# Shaping a minibinder against a Fulvivirga DinB-like protein

The starting design is a 65-residue helical minibinder that sits on a DinB-like domain-containing protein from Fulvivirga, mainly through its first and third helices. Every structure and binding outcome described here is computed, and none has been measured.

Target sequence: MGVISNSLIHALDGRNSHLPASVVLEGLKPEIAGKYIEGSPYTIWQQIEHINFWQERYIGHIKGQTLPKISDLEEGWPGEDAPSGKAELDAAISSLAAGIAEVRTMLSRGAEIKYPSNYNSGYDVITSMAMHLSYHLGQIMIMRRILGDYPPPSGGYTW

Starting binder: MPISFEKARMARRIFRTLRRMKRQGASKEQVKAALIIMYAEYFGDDDSSEFSLSDLLDDVDRLFR

Co-folded model of the target and the binder:
């Protein structure tokens, strides 16, 4: 596996920078995921589904799929502020984790990485995915801290 | 294609479909019937401990509270 691919895998994992998605989302309960925070336009649940929305699009791009145009920026944000329960939350968290694993597998196998014309390369798409993930995981972490739901069971930052 | 990624996507599609049905006026019973059919199609012979039908049906009950 090449240096660029390994660096992208590290970016997706938050390596040497922040907790990985699996730890950031560890132990999250439906009642916390749907809890309102004053000053935040979205709940943790809405953040998770927003990550999933864009992750599916990034993966579609690198697989060469033609995706519908986004006509409304709110399209990537669900109207529901909470999951219906544990099963819906678990499905969303599993999808997020599976998407990261999918891209890691593609990079590790040297799969052809495609891209639409508004990107410079397939690596540029994956870089965008990694940046978008890190951005929203940071928001989720501060939201869990505000709600008194920190650290995750595996622990938080010690540095 | 890894099976877990596509199955996770299908689970999320199930919930999006159920929510759409509710918004369009479907009863709880109609939504549960649709869930059972989609679950069988997507997970019928695959023993996935993460997505039990019982847990999904409980979520439908909560959706209609």
């Amino acid at each position: 596996m090449g240096v660029i691919s390994n660096s992208l895998i590290h970016a997706l994992d938050g390596r040497n920078s922040h907790l990985p998605a699996s730890v950031v989302l560890e132990g999250l309960k439906p009642e916390i995921a749907g809890k309102y925070i004053e000053g935040s336009p979205y709940t943790i649940w809405q953040q998770i589904e927003h990550i999933n929305f864009w992750q599916e699009r990034y993966i579609g791009h690198i697989k060469g799929q033609t995706l519908p145009k986004i006509s409304d920026l709110e399209e990537g944000w669900p109207g529901e502020d909470a999951p219906s329960g544990k099963a819906e939350l678990d499905a969303a968290i599993s999808s997020l984790a599976a998407g990261i694993a999918e891209v890691r597998t593609m990079l590790s196998r040297g799969a052809e990485i495609k891209y639409p014309s508004n990107y410079n390369s397939g690596y540029d798409v994956i870089t965008s995915m990694a940046m978008h993930l890190s951005y929203h995981l940071g928001q989720i972490m501060i939201m869990r801290r505000i709600l008194g739901d920190y650290p995750p069971p595996s622990g938080g930052y010690t540095w | 294609m890894p099976i877990s990624f596509e199955k996770a996507r299908m689970a999320r599609r199930i919930f999006r479909t159920l929510r759409r049905m509710k918004r369009q006026g479907a009863s709880k019973e109609q939504v549960k019937a649709a869930l059972i059919i989609m679950y069988a199609e997507y997970f019928g012979d695959d023993d996935s401990s993460e997505f039990s039908l019982s847990d999904l049906l409980d979520d439908v009950d909560r959706l209609f509270r």

Along the binder's helix 1, Phe5 rests against the target's Ile59, Ala98, Gly99 and Glu102. Binder Arg12 forms salt bridges with target Glu49 and Glu56, Phe15 lies beside it, and Arg19 and Arg23 reach the target's Glu80. From helix 3, the binder's Asp59, Arg62 and Leu63 gather around target Ser84.

All substitutions are made in the binder. Each variant is built on, and compared with, the best design so far, called the parent sequence.

## Helix 1 and the central glutamates

The first variant combines Arg12 to Gln, Phe15 to Leu and Leu56 to Lys, and its predicted hold on the target is far looser. In the parent sequence, Arg12 pairs with the target's glutamates, Phe15 covers target Ala87, Glu88 and Ala91, and Leu56 leans on target Ala87. The variant has no reliable placement, and the loss cannot be pinned on any one substitution.

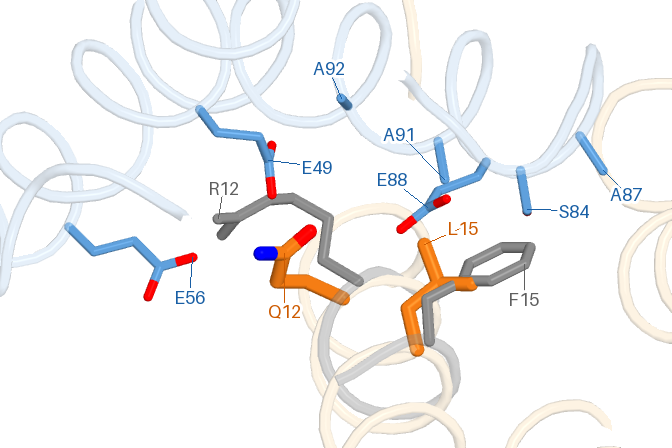
Arg12 to Gln and Phe15 to Leu, overlaid on the parent's pose near target Glu49, Glu56, Ala87 and Ala91, with old side chains gray, new ones orange and target residues blue. Each close-up shows one of several predicted models, with close polar atoms joined by dashes; the text follows the consensus of the predictions, so the two can differ.

The computed effect of Ser4 to Ala, Arg12 to Thr and Phe15 to Val is a large drop in binding. Ser4 only grazes target Ala98, but the other substitutions put short, branched side chains where large ones reach the target. Both Thr and Val also suit helices relatively poorly. No dependable pose emerges to tell these possible costs apart.

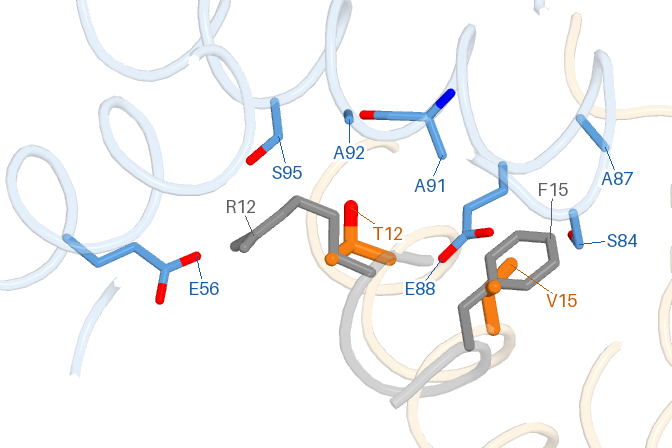
Arg12 to Thr and Phe15 to Val, with target Glu56, Ala87, Glu88, Ala91 and Ser95.

Under Arg9 to Met, predicted binding is essentially unaffected. Arg9 lies against target Glu56 without forming a salt bridge, and Met makes the same contact. The positive charge therefore seems dispensable here, though with no gain the parent sequence stays.

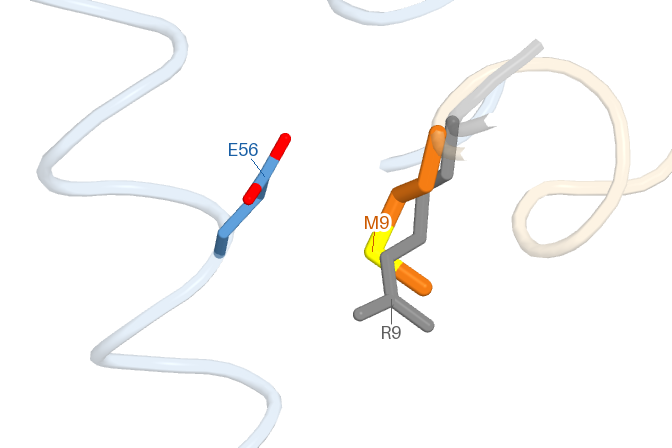
Arg9 to Met beside target Glu56.

Arg12 to Gln, made alone, has a strongly unfavorable effect on modelled binding. Besides its salt bridges to target Glu49 and Glu56, Arg12 packs along the target's Asn52, Ala91, Ala92 and Ser95. With the shorter, neutral Gln, the binder finds no convincing position. This substitution would suffice to explain the first variant's result, and it suggests that the site needs reach and positive charge.

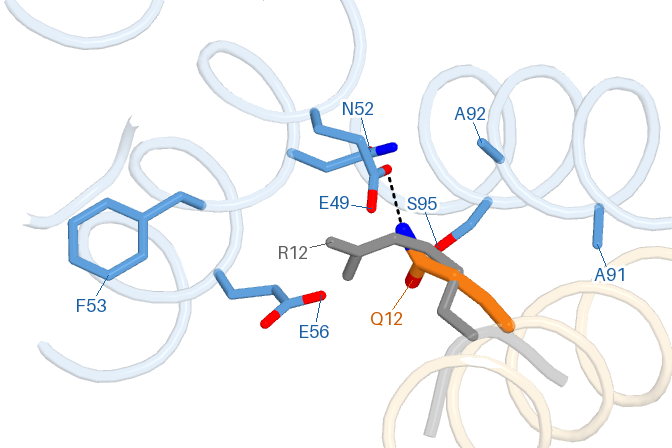
Arg12 to Gln among target Glu49, Asn52, Glu56, Ala91 and Ser95.

## Along the length of helix 1

In silico, the Arg19 to Asn variant's affinity declines sharply. Arg19 forms salt bridges with target Glu80 and Glu88 and hydrogen bonds to the backbone of target Ala82. The variant cannot be placed with confidence, plausibly because Asn is too short to engage these acidic partners and has no charge to attract them.

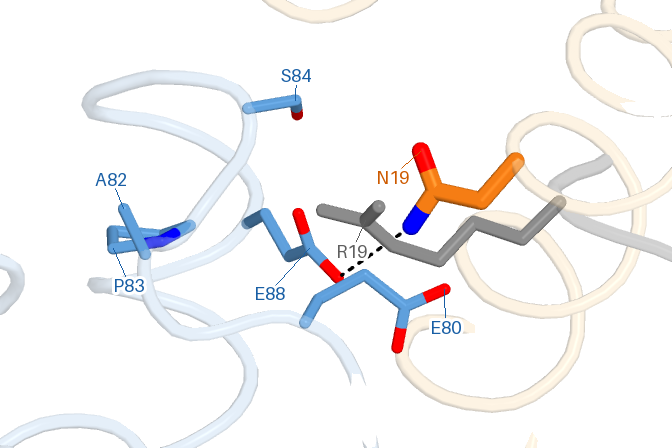
Arg19 to Asn near target Glu80, Ala82 and Glu88.

Arg12 to Glu with Glu50 to Ser severely compromises predicted affinity, leaving no trustworthy pose. The binder's Glu50 lies in a loop and has no lasting contact with the target. The likelier cause is Glu12, which would bring a negative charge up against target Glu49 and Glu56.

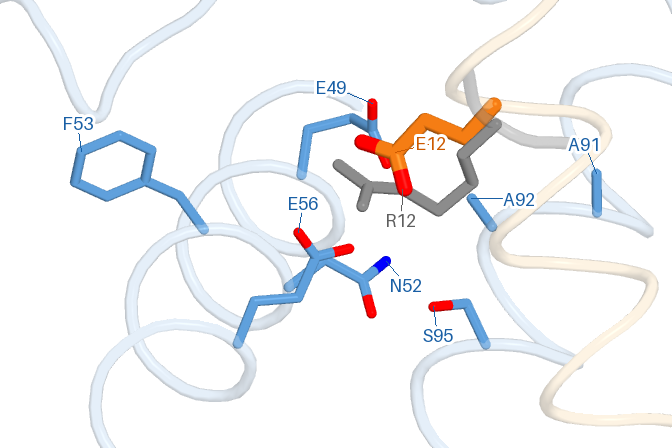
Arg12 to Glu, overlaid on the parent's pose beside target Glu49, Asn52 and Glu56.

Together, Phe5 to Trp, Arg9 to Tyr and Arg19 to Met leave the modelled grip much weaker. Larger rings might crowd the surface around target Ile59 and Glu56, while Met19 cannot reproduce the salt bridges to target Glu80 and Glu88. Without a settled complex, both explanations remain conjecture.

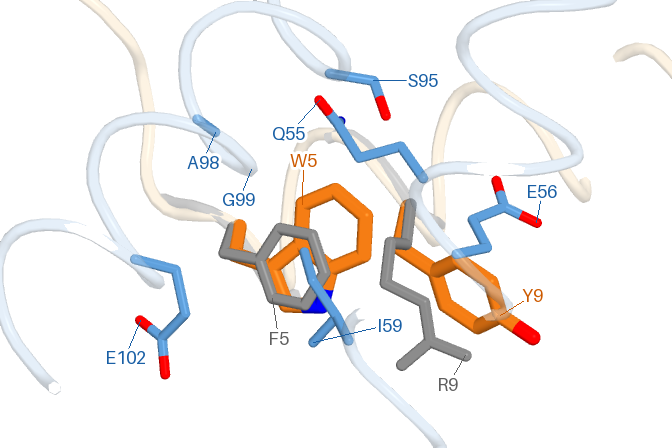
Phe5 to Trp and Arg9 to Tyr, with target Glu56, Ile59, Ala98 and Glu102.

With Phe5 to Glu and Phe15 to Arg, predicted engagement is greatly reduced, and again no clear binding mode appears. Both phenylalanines cover patches rich in small nonpolar target residues. Charged groups would be costly to bury there, and Glu5 would also lie near target Glu102.

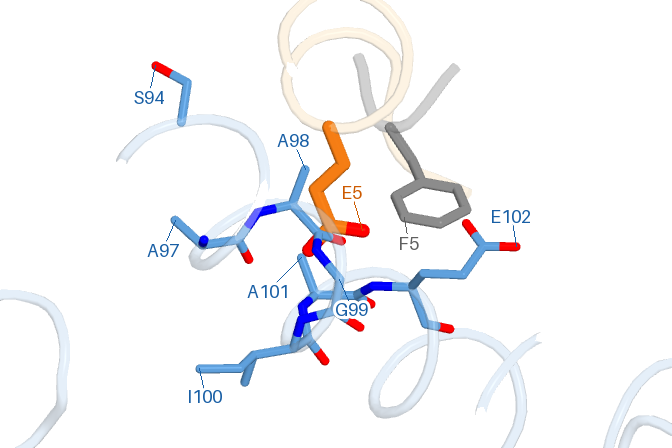
Phe5 to Glu, overlaid on the parent's pose near target Ala98, Gly99 and Glu102.

## Helix 3 and the Ser84 loop

Under Arg62 to Ser and Leu63 to Met, computed binding is better. Both original residues pack on target Ser84; Met63 keeps that contact, while Ser62 only brushes it. The binder's Asp59, already hydrogen bonded to target Ser84 and the backbone of Gly85, Ala87 and Glu88, now also reaches the backbone of Lys86.

That stretch begins a target helix, where exposed backbone NH groups welcome a carboxylate. The substitutions may let Asp59 settle more fully into this capping role, although their separate shares are unknown. Both are carried into the new parent sequence.

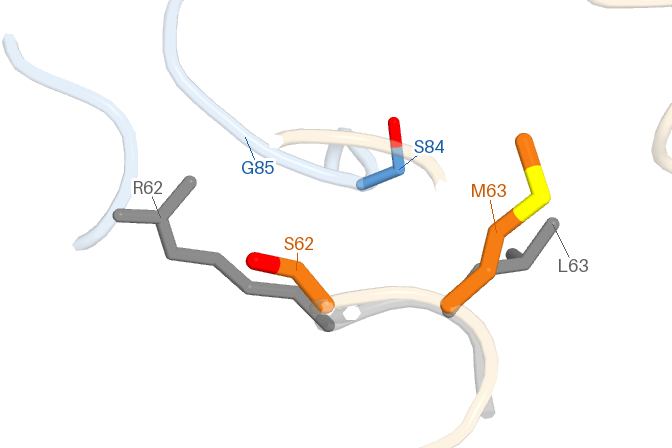
Leu63 to Met and Arg62 to Ser beside target Ser84 and Gly85.

The combination of Ser4 to Val, Asp59 to Tyr and Ser62 to Lys is unfavorable for predicted binding. Tyr59 still packs on the target and hydrogen bonds to the Ala87 backbone, but gives up the bonds to Ser84, Gly85, Lys86 and Glu88. Neither Val4 nor Lys62 makes steady contact.

The far end shifts too: binder Phe5 leaves target Glu56, Ile59 and Gly99 and meets Ala101, while binder Met1 and Ala8 pick up target Glu102 and Ser94, respectively. Losing the aspartate cap is a reasonable explanation for the decline, though it is not tested alone.

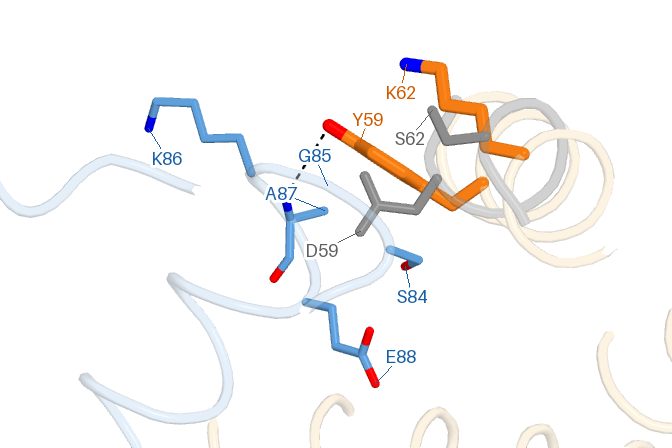
Asp59 to Tyr and Ser62 to Lys along target Ser84 through Glu88.

## The edge formed by Glu80 and Ser84

In silico, the Arg19 to His variant's affinity improves over the parent sequence. His19 gives up the salt bridges to target Glu80 and Glu88, but packs against both residues and hydrogen bonds to Glu88. A full positive charge thus appears optional. The imidazole ring may offer reach and packing that Asn lacks, though the contacts do not show why it surpasses Arg. His19 joins the parent sequence.

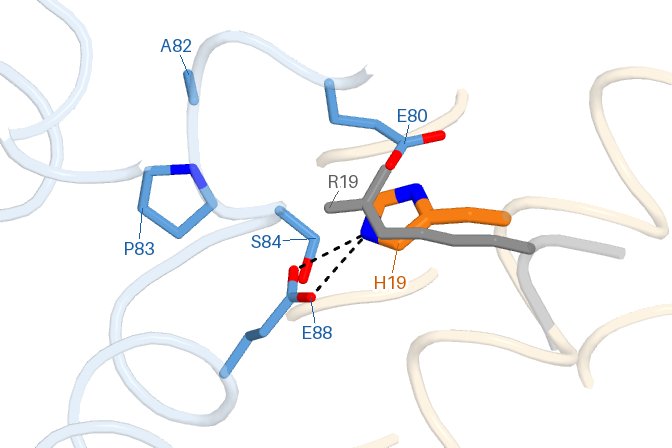
Arg19 to His near target Glu80, Ala82 and Glu88.

Met63 to Thr heavily compromises predicted affinity. Met63 rests on target Ser84, which Thr hardly reaches. Since Leu also makes this contact, a longer nonpolar side chain seems preferred, and Thr may additionally unsettle the end of helix 3. The small change in contacts does not by itself account for so large a loss.

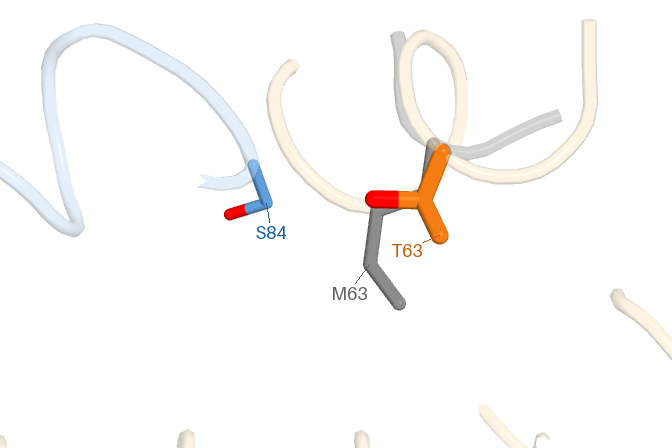
Met63 to Thr beside target Ser84.

## Across both contact helices

Arg12 to Ile with Leu56 to Arg leaves the predicted hold far looser. The binder adopts a different pose, in which neither new residue keeps steady contact with the target. Leu56 has only a glancing contact with target Ala87 to lose, so the probable cause is that nonpolar Ile12 cannot pair with target Glu49 and Glu56.

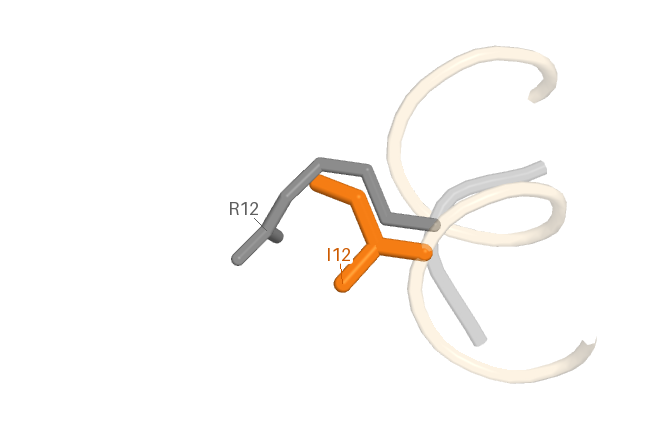
Arg12 to Ile, with the parent binder overlaid on the variant's pose and no target residue near enough to draw.

The joint effect of Phe5 to Leu, His19 to Lys and Leu56 to Met is improved computed binding. Leu5 keeps the contacts with target Ala98, Gly99 and Glu102 but lets go of Glu56 and Ile59. Lys19 packs on target Glu80 and forms a salt bridge with Glu88, while Met56, like Leu, just skims target Ala87.

Elsewhere, binder Ile3 and Ala8 gain contact with target Ser94, and Arg12 loses its packing on target Ser95. A slight reseating of helix 1 or the restored salt bridge could be responsible, but no substitution can take the credit alone. All three pass into the parent sequence.

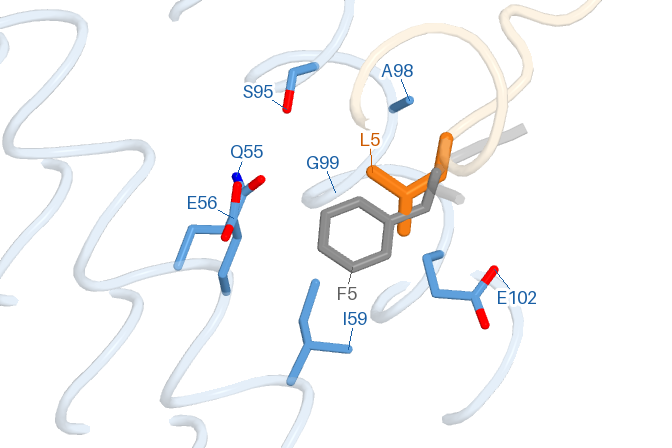
Phe5 to Leu, with target Glu56, Ile59, Ala98, Gly99 and Glu102.

Under Arg9 to Met and Lys19 to Arg, predicted binding is about the same. Met9 packs on target Glu56, which Arg9 touches only lightly in this parent. Arg19 preserves the Lys contacts with target Glu80 and Glu88 and adds a hydrogen bond to the target's Ala82 backbone. Either long basic side chain seems to serve, and the parent sequence is retained.

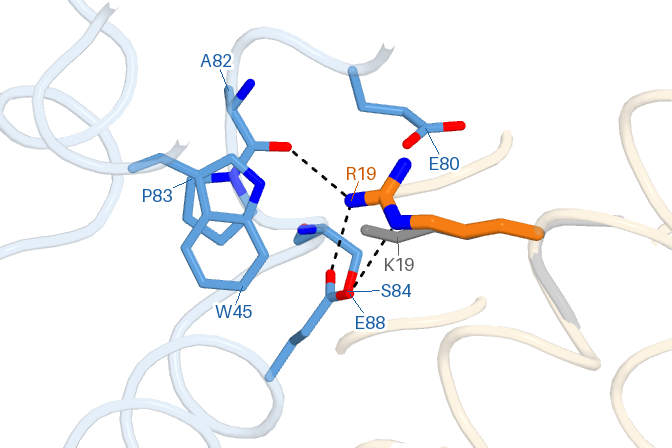
Lys19 to Arg near target Glu80, Ala82 and Glu88.

Leu5 to Val, Arg12 to Asn and Lys19 to Leu together are strongly unfavorable for modelled binding. Val5 reaches only target Ala98. Asn12 hydrogen bonds to target Glu49 in place of the salt bridges to Glu49 and Glu56, and Leu19 stays on target Glu80 but loses the bridge to Glu88. Binder Asp59 also drops its hydrogen bond to target Ser84.

New salt bridges, from binder Arg9 to target Glu102 and binder Arg16 to target Glu56, do not make up the difference. This suggests that the placement of charge matters as much as its presence.

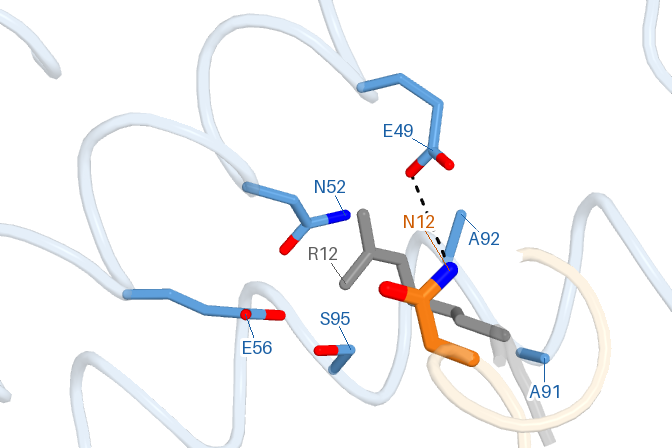
Arg12 to Asn among target Glu49, Asn52, Glu56, Ala91 and Ser95.

## What this target asks of a binder

The best design overall differs from the start by Phe5 to Leu, Arg19 to Lys, Leu56 to Met, Arg62 to Ser and Leu63 to Met. It is predicted to bind far better than the starting design, with a confidently modelled interface.

Final binder: MPISLEKARMARRIFRTLKRMKRQGASKEQVKAALIIMYAEYFGDDDSSEFSLSDMLDDVDSMFR

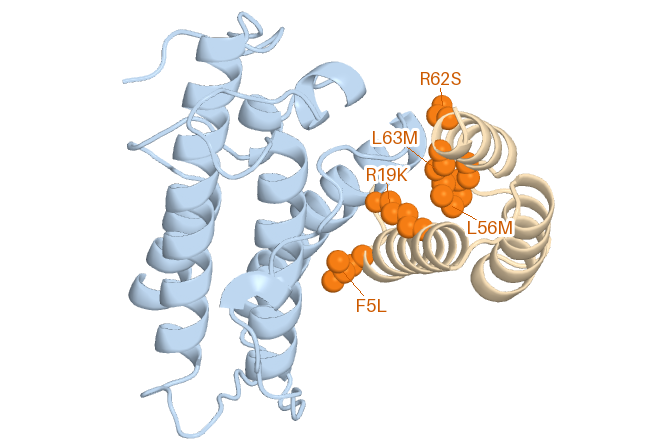
The whole final complex, with the target pale blue, the binder pale orange and side chains that differ from the start as orange spheres.

Above all, the predictions favor Arg at binder position 12, bridging target Glu49 and Glu56; every variant that replaces it fares far worse. At position 19 they favor a side chain that can reach and bond with target Glu88, whether Lys, Arg or His, alongside Arg23 on target Glu80. On helix 3, they favor Asp59 capping the target helix beyond Ser84, with Met or Leu at position 63.

Nonpolar Leu or Phe at binder position 5 and Phe at 15 suit the target's alanine-rich patches, though these positions are only varied in combination. Position 9 accepts Arg or Met. The predictions argue against short or acidic side chains facing the target's glutamates, against Thr at position 63 and, more tentatively, against charges at positions 5 and 15 or an aromatic ring in place of Asp59.